The binder covered a largely hydrophobic helical face, edged by a glutamate, on a helix-hairpin-helix DNA-binding motif class 1 domain-containing protein from Moraxella lincolnii. All structures and outcomes here were computed, and none was measured at the bench.

Target sequence: MVVIIATINAMLTYTPLMLTSLLKSDCMQYDEQHRPMVNINRADEATLTTLEGIGSSKAQAIILYREMFGGFANVDELAKVKGIGQKTVDNNRDRLSVID

Starting minibinder, 70 residues in three helices: DIERRIDRPIDRIIAIVKRHNPGGSLGSPAAARRIQRLVDMYLDVTGEKNNPRFRALFDRKLRARLAAAA

Computed backbone of the complex, before any changes:
Amino acid sequence: MVVIIATINAMLTYTPLMLTSLLKSDCMQYDEQHRPMVNINRADEATLTTLEGIGSSKAQAIILYREMFGGFANVDELAKVKGIGQKTVDNNRDRLSVID
Amino acid sequence: DIERRIDRPIDRIIAIVKRHNPGGSLGSPAAARRIQRLVDMYLDVTGEKNNPRFRALFDRKLRARLAAAA
Repeated sequence: MVVIIATINAMLTYTPLMLTSLLKSDCMQYDEQHRPMVNINRADEATLTTLEGIGSSKAQAIILYREMFGGFANVDELAKVKGIGQKTVDNNRDRLSVID
Repeated sequence: DIERRIDRPIDRIIAIVKRHNPGGSLGSPAAARRIQRLVDMYLDVTGEKNNPRFRALFDRKLRARLAAAA
């Protein structure tokens, strides 16, 4: 009885049209996947190094900057980190965020 | 207030270094490198790197705090 109820709920939640739309949306996210957004106020070093032109040393500097100054107010402040110029910010702008 | 403006970043630098070196010495080579990175970053970002009076006061207070924290 519980299994039948769970199956019915799954079918109601994922009707063919709604499921197809969700799958296409998910596939478009994966296929077009453009790398995920990076919140420079929360991302760890490993995530920060996925940014173009940002190695381990610059990722550590980003973390130190946000600890020292309480965070980045906007993505352009990333250029205040030594070794990160406006060109690097602009090259990554479509992936950069300061909020979730 | 000048002293307040210098004391806050110095306290933050020490807190950051302690967090990254728990139980470790603030006099270690690794801690010294991190302190220097934070000082350089602060002076660059605030525009005080070309202010010798500010740098002298900052350095003096930082050295005093490091001696007291050791």

From the binder's first helix, Arg12, Ile13 and Ile16 gathered around target Met68, while Arg19 and His20 made polar contacts with target Glu67. From its second helix, Arg37, Leu38, Met41, Tyr42 and Val45 covered the patch formed by target Leu64, Tyr65, Met68 and Phe69.

## Design 1: position 56

Editing binder Ala56 to Thr was predicted to boost binding. Neither side chain at this third-helix position kept a steady contact with the target, so the contacts did not explain the gain. Thr56 was carried forward.

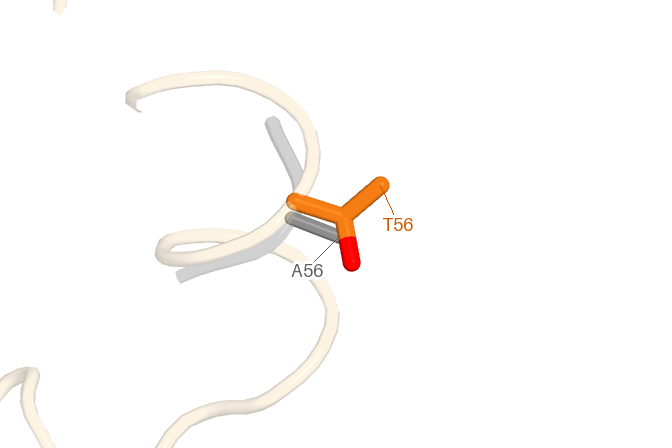
Ala56 to Thr, with the old side chain gray and the new one orange; target residues, otherwise blue, are too distant to appear. The close-ups each come from a single predicted structure, whose polar contacts are dashed; only those that persist from model to model count as bonds in the text.

## Design 2: positions 9 and 42

With Pro9 to Asp and Tyr42 to Leu, the design ranked worse than the best design so far. Position 9 only grazed target Met68 either way. Tyr42 had rested against target Met68 and Phe69, whereas the smaller Leu reached only Phe69. That lost packing was a plausible cause, though the edits were not separated. Both were dropped.

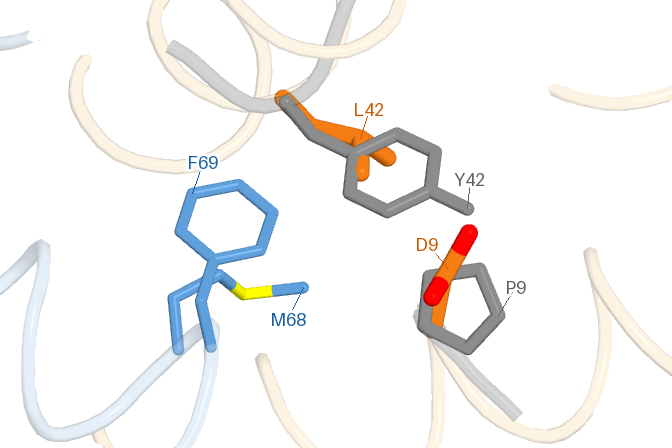
Tyr42 to Leu and Pro9 to Asp, with target Met68 and Phe69.

## Design 3: positions 12, 37 and 42

Arg12 to Tyr, Arg37 to Leu and Tyr42 to Phe were together predicted to diminish binding. Arg12 had hydrogen-bonded to the backbone of target Glu67 and Met68, and Arg37 to target Gln60 and the Ser57 backbone. The binder now sat differently: Tyr12 bonded to target Glu45 and lay against Gln60, Ile63 and Leu64, Leu37 had no stable partner, and Phe42 covered target Leu64 and Met68. Losing the arginines' bonds may have released the original pose. No edit was kept.

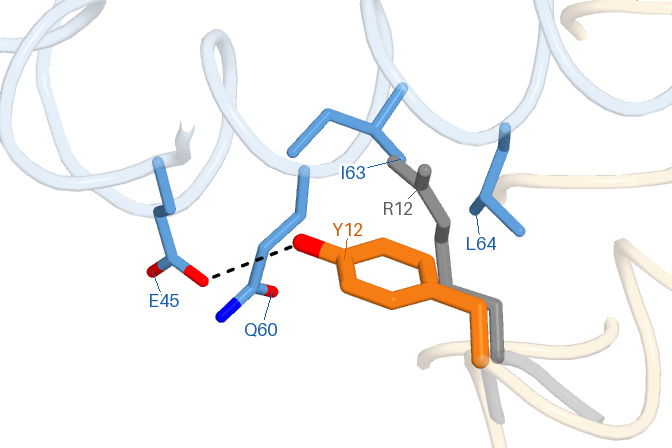
Arg12 to Tyr, with the old binder laid onto the new pose, near target Glu45, Gln60, Ile63 and Leu64.

## Design 4: position 41

Met41 to Gln made the design far less likely to bind, by the model. Met41 had stretched from the second helix across target Ala61, Leu64, Tyr65 and Phe69; with Gln, no reliable pose emerged. In this sequence background, a polar amide apparently could not replace that hydrophobic packing, and the edit was set aside.

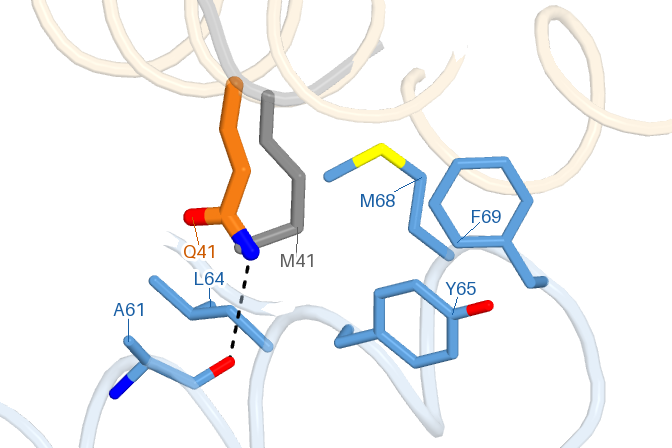
Met41 to Gln, with target Ala61, Leu64, Tyr65, Met68 and Phe69.

## Design 5: position 34

Arg34 to Glu ranked far worse. This second-helix arginine had leaned on target Leu64, and the edited binder could not be placed with confidence. Glu is shorter and oppositely charged, and either difference could have mattered. Arg34 stayed.

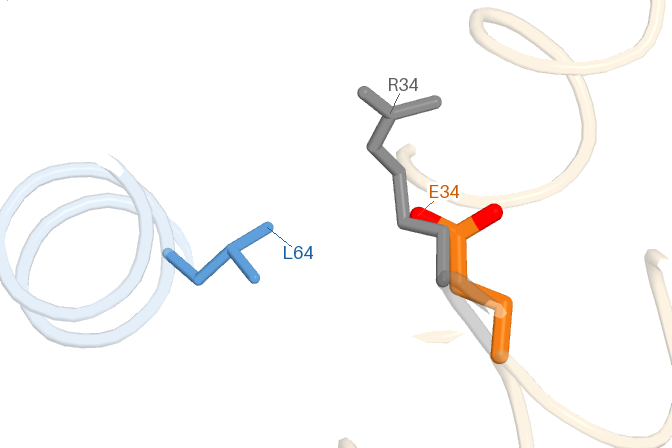
Arg34 to Glu, beside target Leu64.

## Design 6: position 46

The design with Thr46 to Val was predicted to bind far worse. Thr46 had brushed target Phe69, while Val made no lasting contact, and neighboring binder Val45 lost its packing against target Tyr65. Because Thr and Val are similar in size, the hydroxyl may have helped position this part of the second helix. Thr46 was retained.

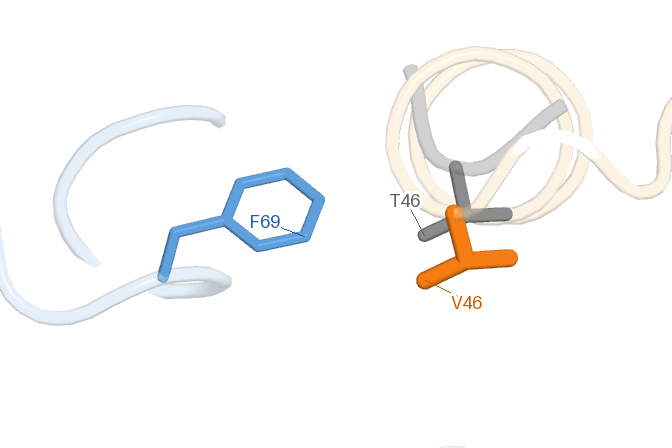
Thr46 to Val, beside target Phe69.

## Design 7: positions 19 and 34

Pairing Arg19 to Glu with Arg34 to Ala was predicted to diminish binding sharply. Arg19 had formed a salt bridge with target Glu67, where another Glu would be expected to repel, and Ala lacks the long chain that Arg34 had laid against target Leu64. Either edit could explain why no dependable pose remained. Neither was kept.

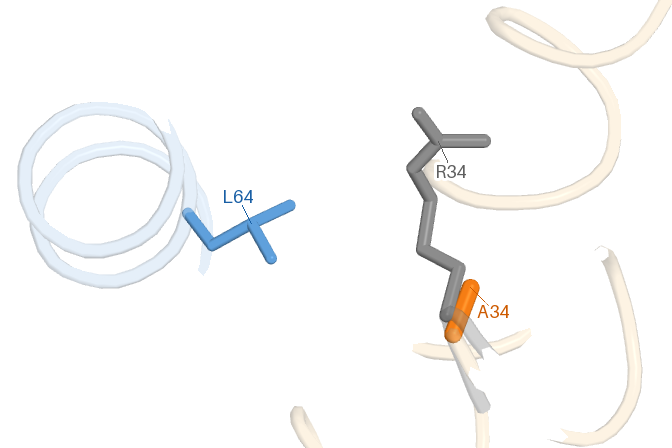
Arg34 to Ala, laid onto the earlier design's pose, beside target Leu64.

## Design 8: position 42

Tyr42 to Val ranked far worse than the best design so far and was discarded. The ring had spanned target Met68 and Phe69, and without it the model found no convincing placement. Short, branched Val probably could not cover that surface, consistent with the partial reach of Leu in design 2.

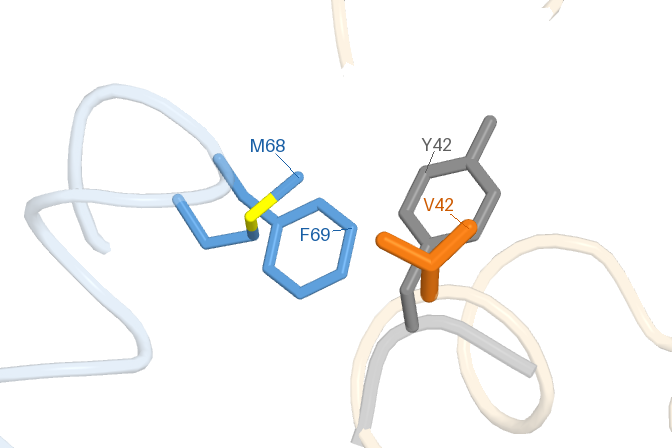
Tyr42 to Val, laid onto the earlier design's pose, with target Met68 and Phe69.

## Design 9: positions 32, 41 and 63

With Ala32 to Lys, Met41 to Gln and Arg63 to Gln, the model judged binding far less likely. Binder Ala32 and Arg63 had no regular target partners, but Met41 had covered the hydrophobic patch. The pose became uncertain, as with Gln41 alone, so that edit may have been enough to account for the result. The set was dropped.

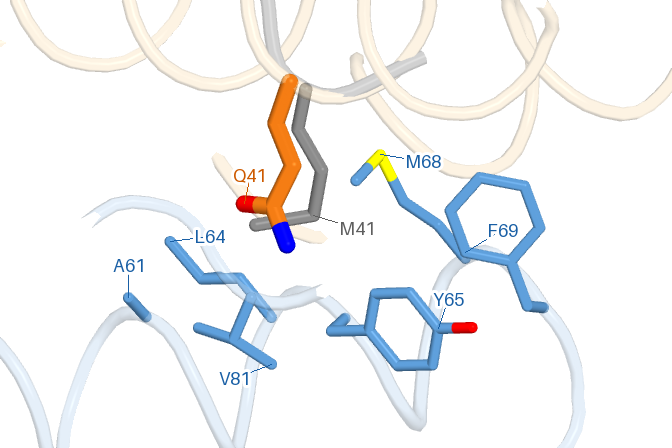
Met41 to Gln, with target Ala61, Leu64, Tyr65, Met68, Phe69 and Val81.

## Design 10: positions 21, 37 and 41

Asn21 to Ser, Arg37 to Phe and Met41 to Gln gave a design predicted to bind better. Loop position 21 had no steady contact before or after. Phe37 gave up arginine's hydrogen bonds and lay against target Ala61 and Leu64. Gln41 touched target Tyr65 and Phe69 and reached the target loop at Val81 and Lys82, hydrogen-bonding to the Lys82 backbone. Binder Asp40 also gained a salt bridge to target Lys82, and binder His20 met target Leu64.

Since Gln41 had fared badly alongside Arg37, one reading was that Phe37 took over the hydrophobic role of Met41, freeing the amide to engage the loop. No design isolated this effect. All three edits entered the best design so far.

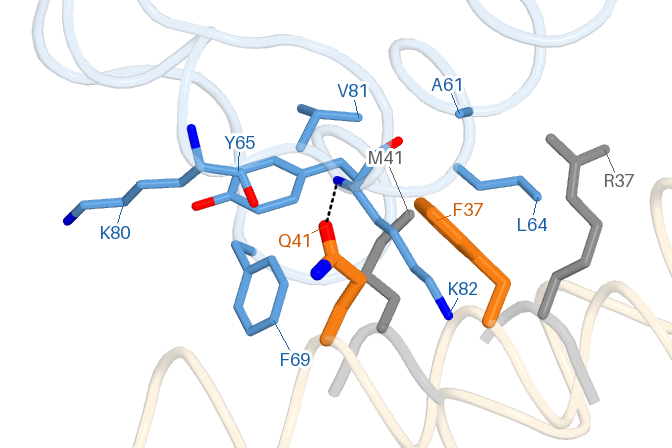
Met41 to Gln and Arg37 to Phe, with target Ala61, Leu64, Tyr65, Phe69, Lys80, Val81 and Lys82.

## Design 11: positions 12 and 41

Arg12 to His with Gln41 to Met ranked far worse. His12 touched target Glu67 and Met68 without bonding to their backbone, and Met41 regained target Ala61 and Leu64 but lacked the bond to Lys82. The binder slid, drawing its Ile13 and Ile16 off target Met68 and toward Leu64 and Gln60. The lost bonds had probably held it in register. Both edits were rejected.

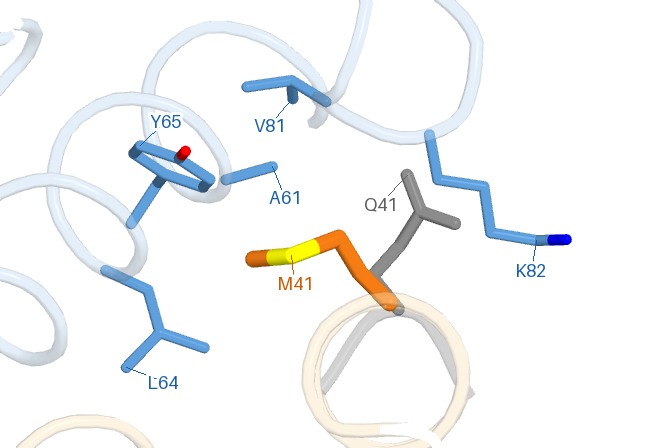
Gln41 to Met, with the old binder laid onto the new pose, near target Ala61, Leu64, Tyr65, Val81 and Lys82.

## Design 12: position 20

His20 to Arg was predicted to diminish binding greatly. This first-helix histidine had touched target Leu64 and hydrogen-bonded to target Glu67; Arg kept only the Leu64 contact. Despite its complementary charge, the longer side chain seemed poorly shaped to meet the glutamate from here. His20 stayed.

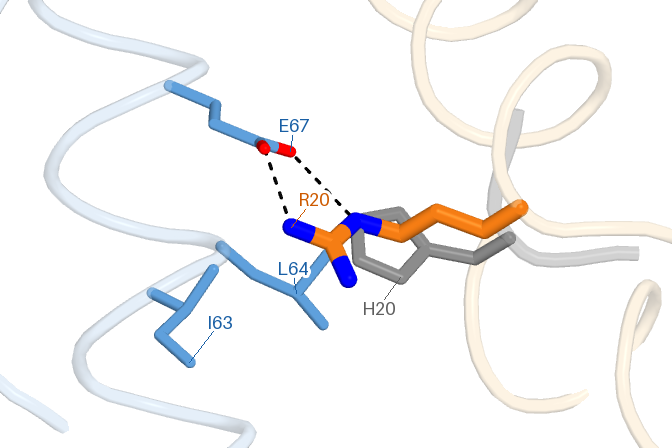
His20 to Arg, with target Ile63, Leu64 and Glu67.

## Design 13: position 16

After Ile16 to Phe, the design was far less likely to bind, by the model. Ile16 had nestled against target Glu67 and Met68, and Phe yielded no trustworthy pose. The ring was probably too bulky for this closely packed spot, and the edit was dropped.

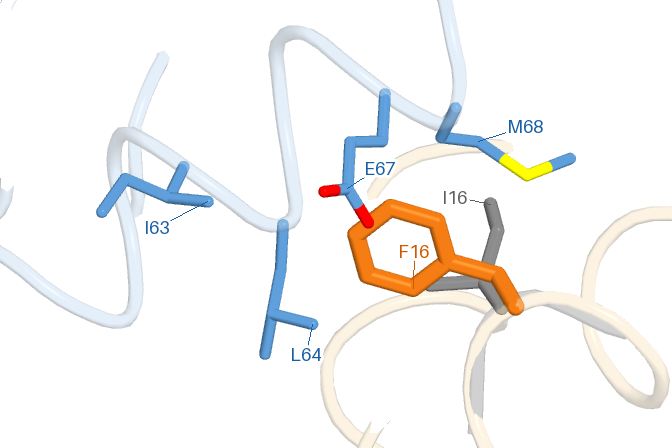
Ile16 to Phe, laid onto the earlier design's pose, with target Ile63, Leu64, Glu67 and Met68.

## Design 14: position 38

Leu38 to Ile ranked far worse. Both side chains contacted target Leu64 and Met68, although binder Gln41 lost touch with target Val81. Branching nearer the backbone may have nudged the second helix, but the contacts explained little of so large a drop. Leu38 remained.

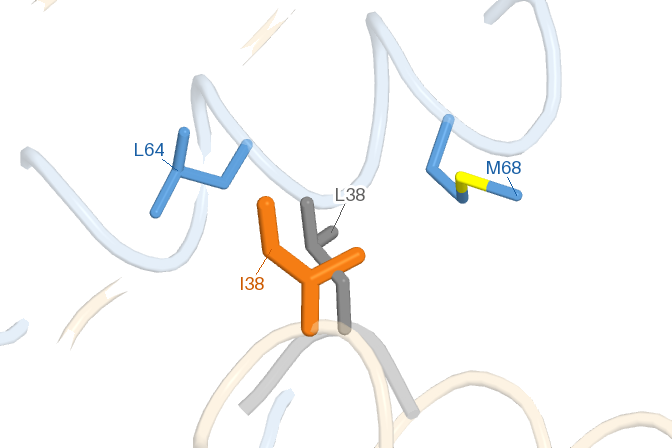
Leu38 to Ile, with target Leu64 and Met68.

## Design 15: positions 18 and 55

Lys18 to Arg and Arg55 to Val were jointly predicted to boost binding. These positions, in the first and third helices, made no consistent target contact before or after, so the interface offered no explanation and neither edit could be credited alone. Both were carried forward.

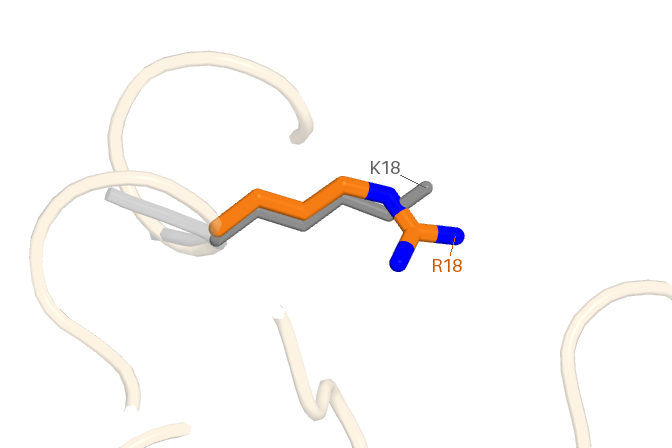
Lys18 to Arg, with no target residue near enough to draw.

## Design 16: position 12

With Arg12 to Met, the design was predicted to bind far worse. Met still lay against target Glu67 and Met68 but could not donate hydrogen bonds to their backbone. The binder shifted much as in design 11, its Ile13 and Ile16 leaving target Met68. This single edit suggested that packing alone at position 12 could not hold the pose. Arg12 was kept.

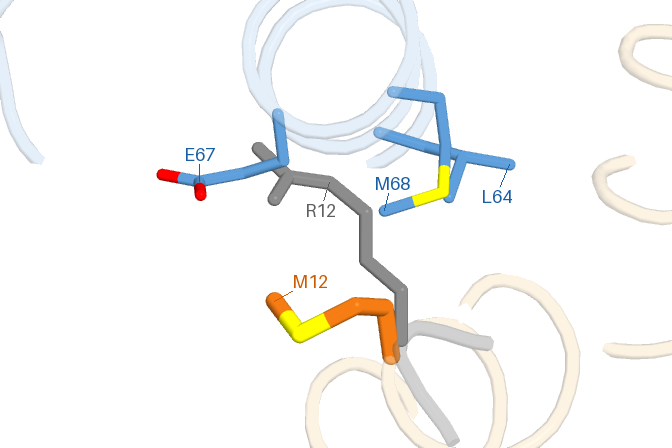
Arg12 to Met, with the old binder laid onto the new pose, near target Leu64, Glu67 and Met68.

## Design 17: position 37

Phe37 to Gln ranked far worse than the best design so far. The ring had covered target Ala61 and Leu64, whereas Gln only skimmed Leu64, and binder Gln41 lost target Val81. This supported the idea that Gln41 depended on hydrophobic bulk one helical turn away. Phe37 stayed.

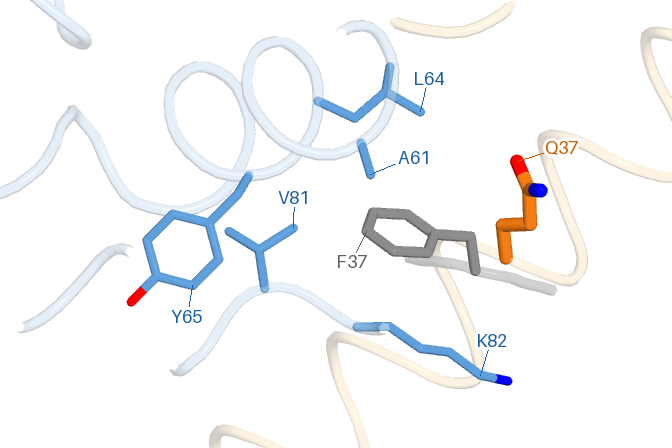
Phe37 to Gln, with target Ala61, Leu64, Tyr65, Val81 and Lys82.

## Design 18: positions 12, 19 and 40

Arg12 to Tyr, Arg19 to His and Asp40 to Tyr made binding far less likely, by the model. No clear pose emerged. Both arginines had engaged target Glu67, through its backbone and its charge respectively, while Asp40 by now only grazed target Lys82. The arginines seemed the likelier losses, though the edits were not separated. None was retained.

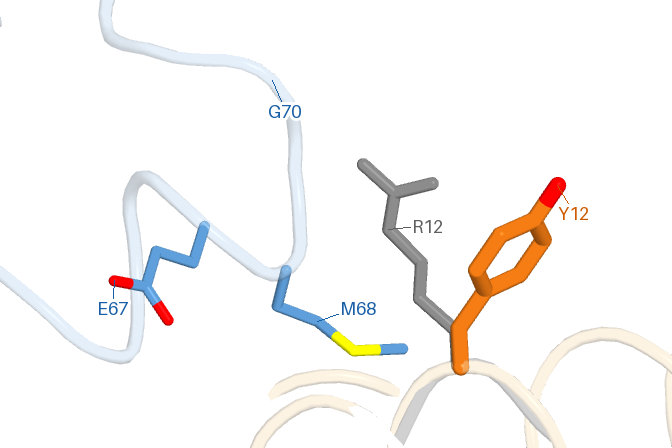
Arg12 to Tyr, laid onto the earlier design's pose, with target Glu67, Met68 and Gly70.

## Design 19: positions 12 and 13

Arg12 to Asn with Ile13 to Trp was predicted to bind far worse. Both original residues had contacted target Met68, and the variant could not be positioned reliably. Asn may have been too short to reach the target backbone, or Trp too large for the space beside Met68. Both edits were dropped.

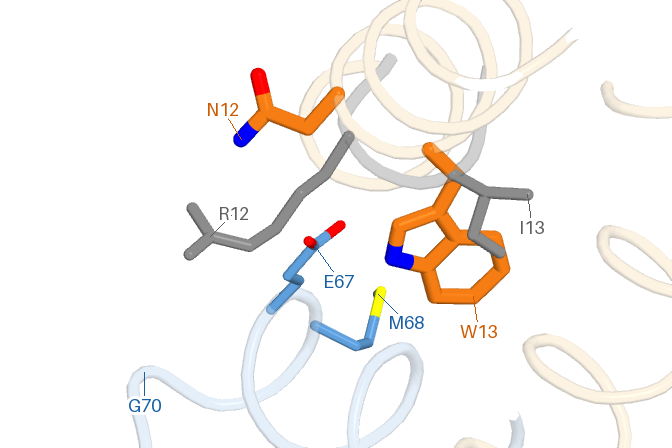
Arg12 to Asn and Ile13 to Trp, laid onto the earlier design's pose, with target Glu67, Met68 and Gly70.

## What the predictions favored

Design 15 was the overall best and ranked far better than the start. It carried Lys18 to Arg, Asn21 to Ser, Arg37 to Phe, Met41 to Gln, Arg55 to Val and Ala56 to Thr, and its interface was predicted with confidence.

Final sequence: DIERRIDRPIDRIIAIVRRHSPGGSLGSPAAARRIQFLVDQYLDVTGEKNNPRFVTLFDRKLRARLAAAA

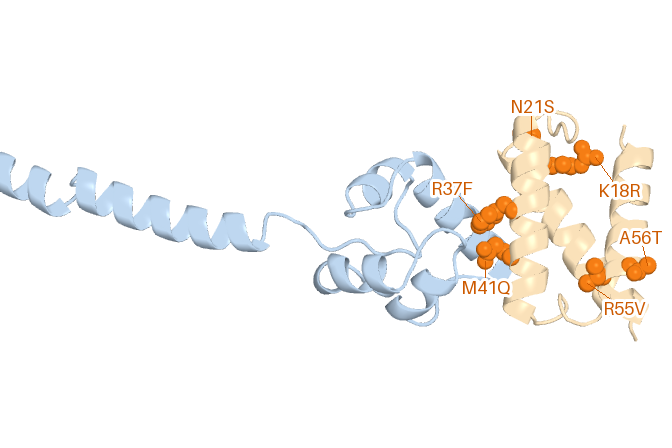
The final complex, with the target pale blue, the binder pale orange and side chains that differ from the start as orange spheres.

The predictions favored a closely fitted hydrophobic center: binder Ile13, Ile16 and Leu38 around target Met68, aromatic Tyr42 across target Met68 and Phe69, Val45 against target Tyr65 and Phe69, and Phe37 and the long chain of Arg34 over target Leu64.

Around that center, they favored polar side chains with the reach to act as anchors. Binder Arg12 bonded to the backbone of target Glu67 and Met68, while binder Arg19 and His20 also engaged Glu67. Binder Gln41 bonded to the backbone of target Lys80 and Lys82, but was favored only in designs that also had Phe37.

The predictions argued against replacing binder Arg12 or His20, placing Glu at 34, shrinking Tyr42, enlarging Ile16 or swapping Phe37 for Gln. Even conservative edits at binder Leu38 and Thr46 carried large predicted costs.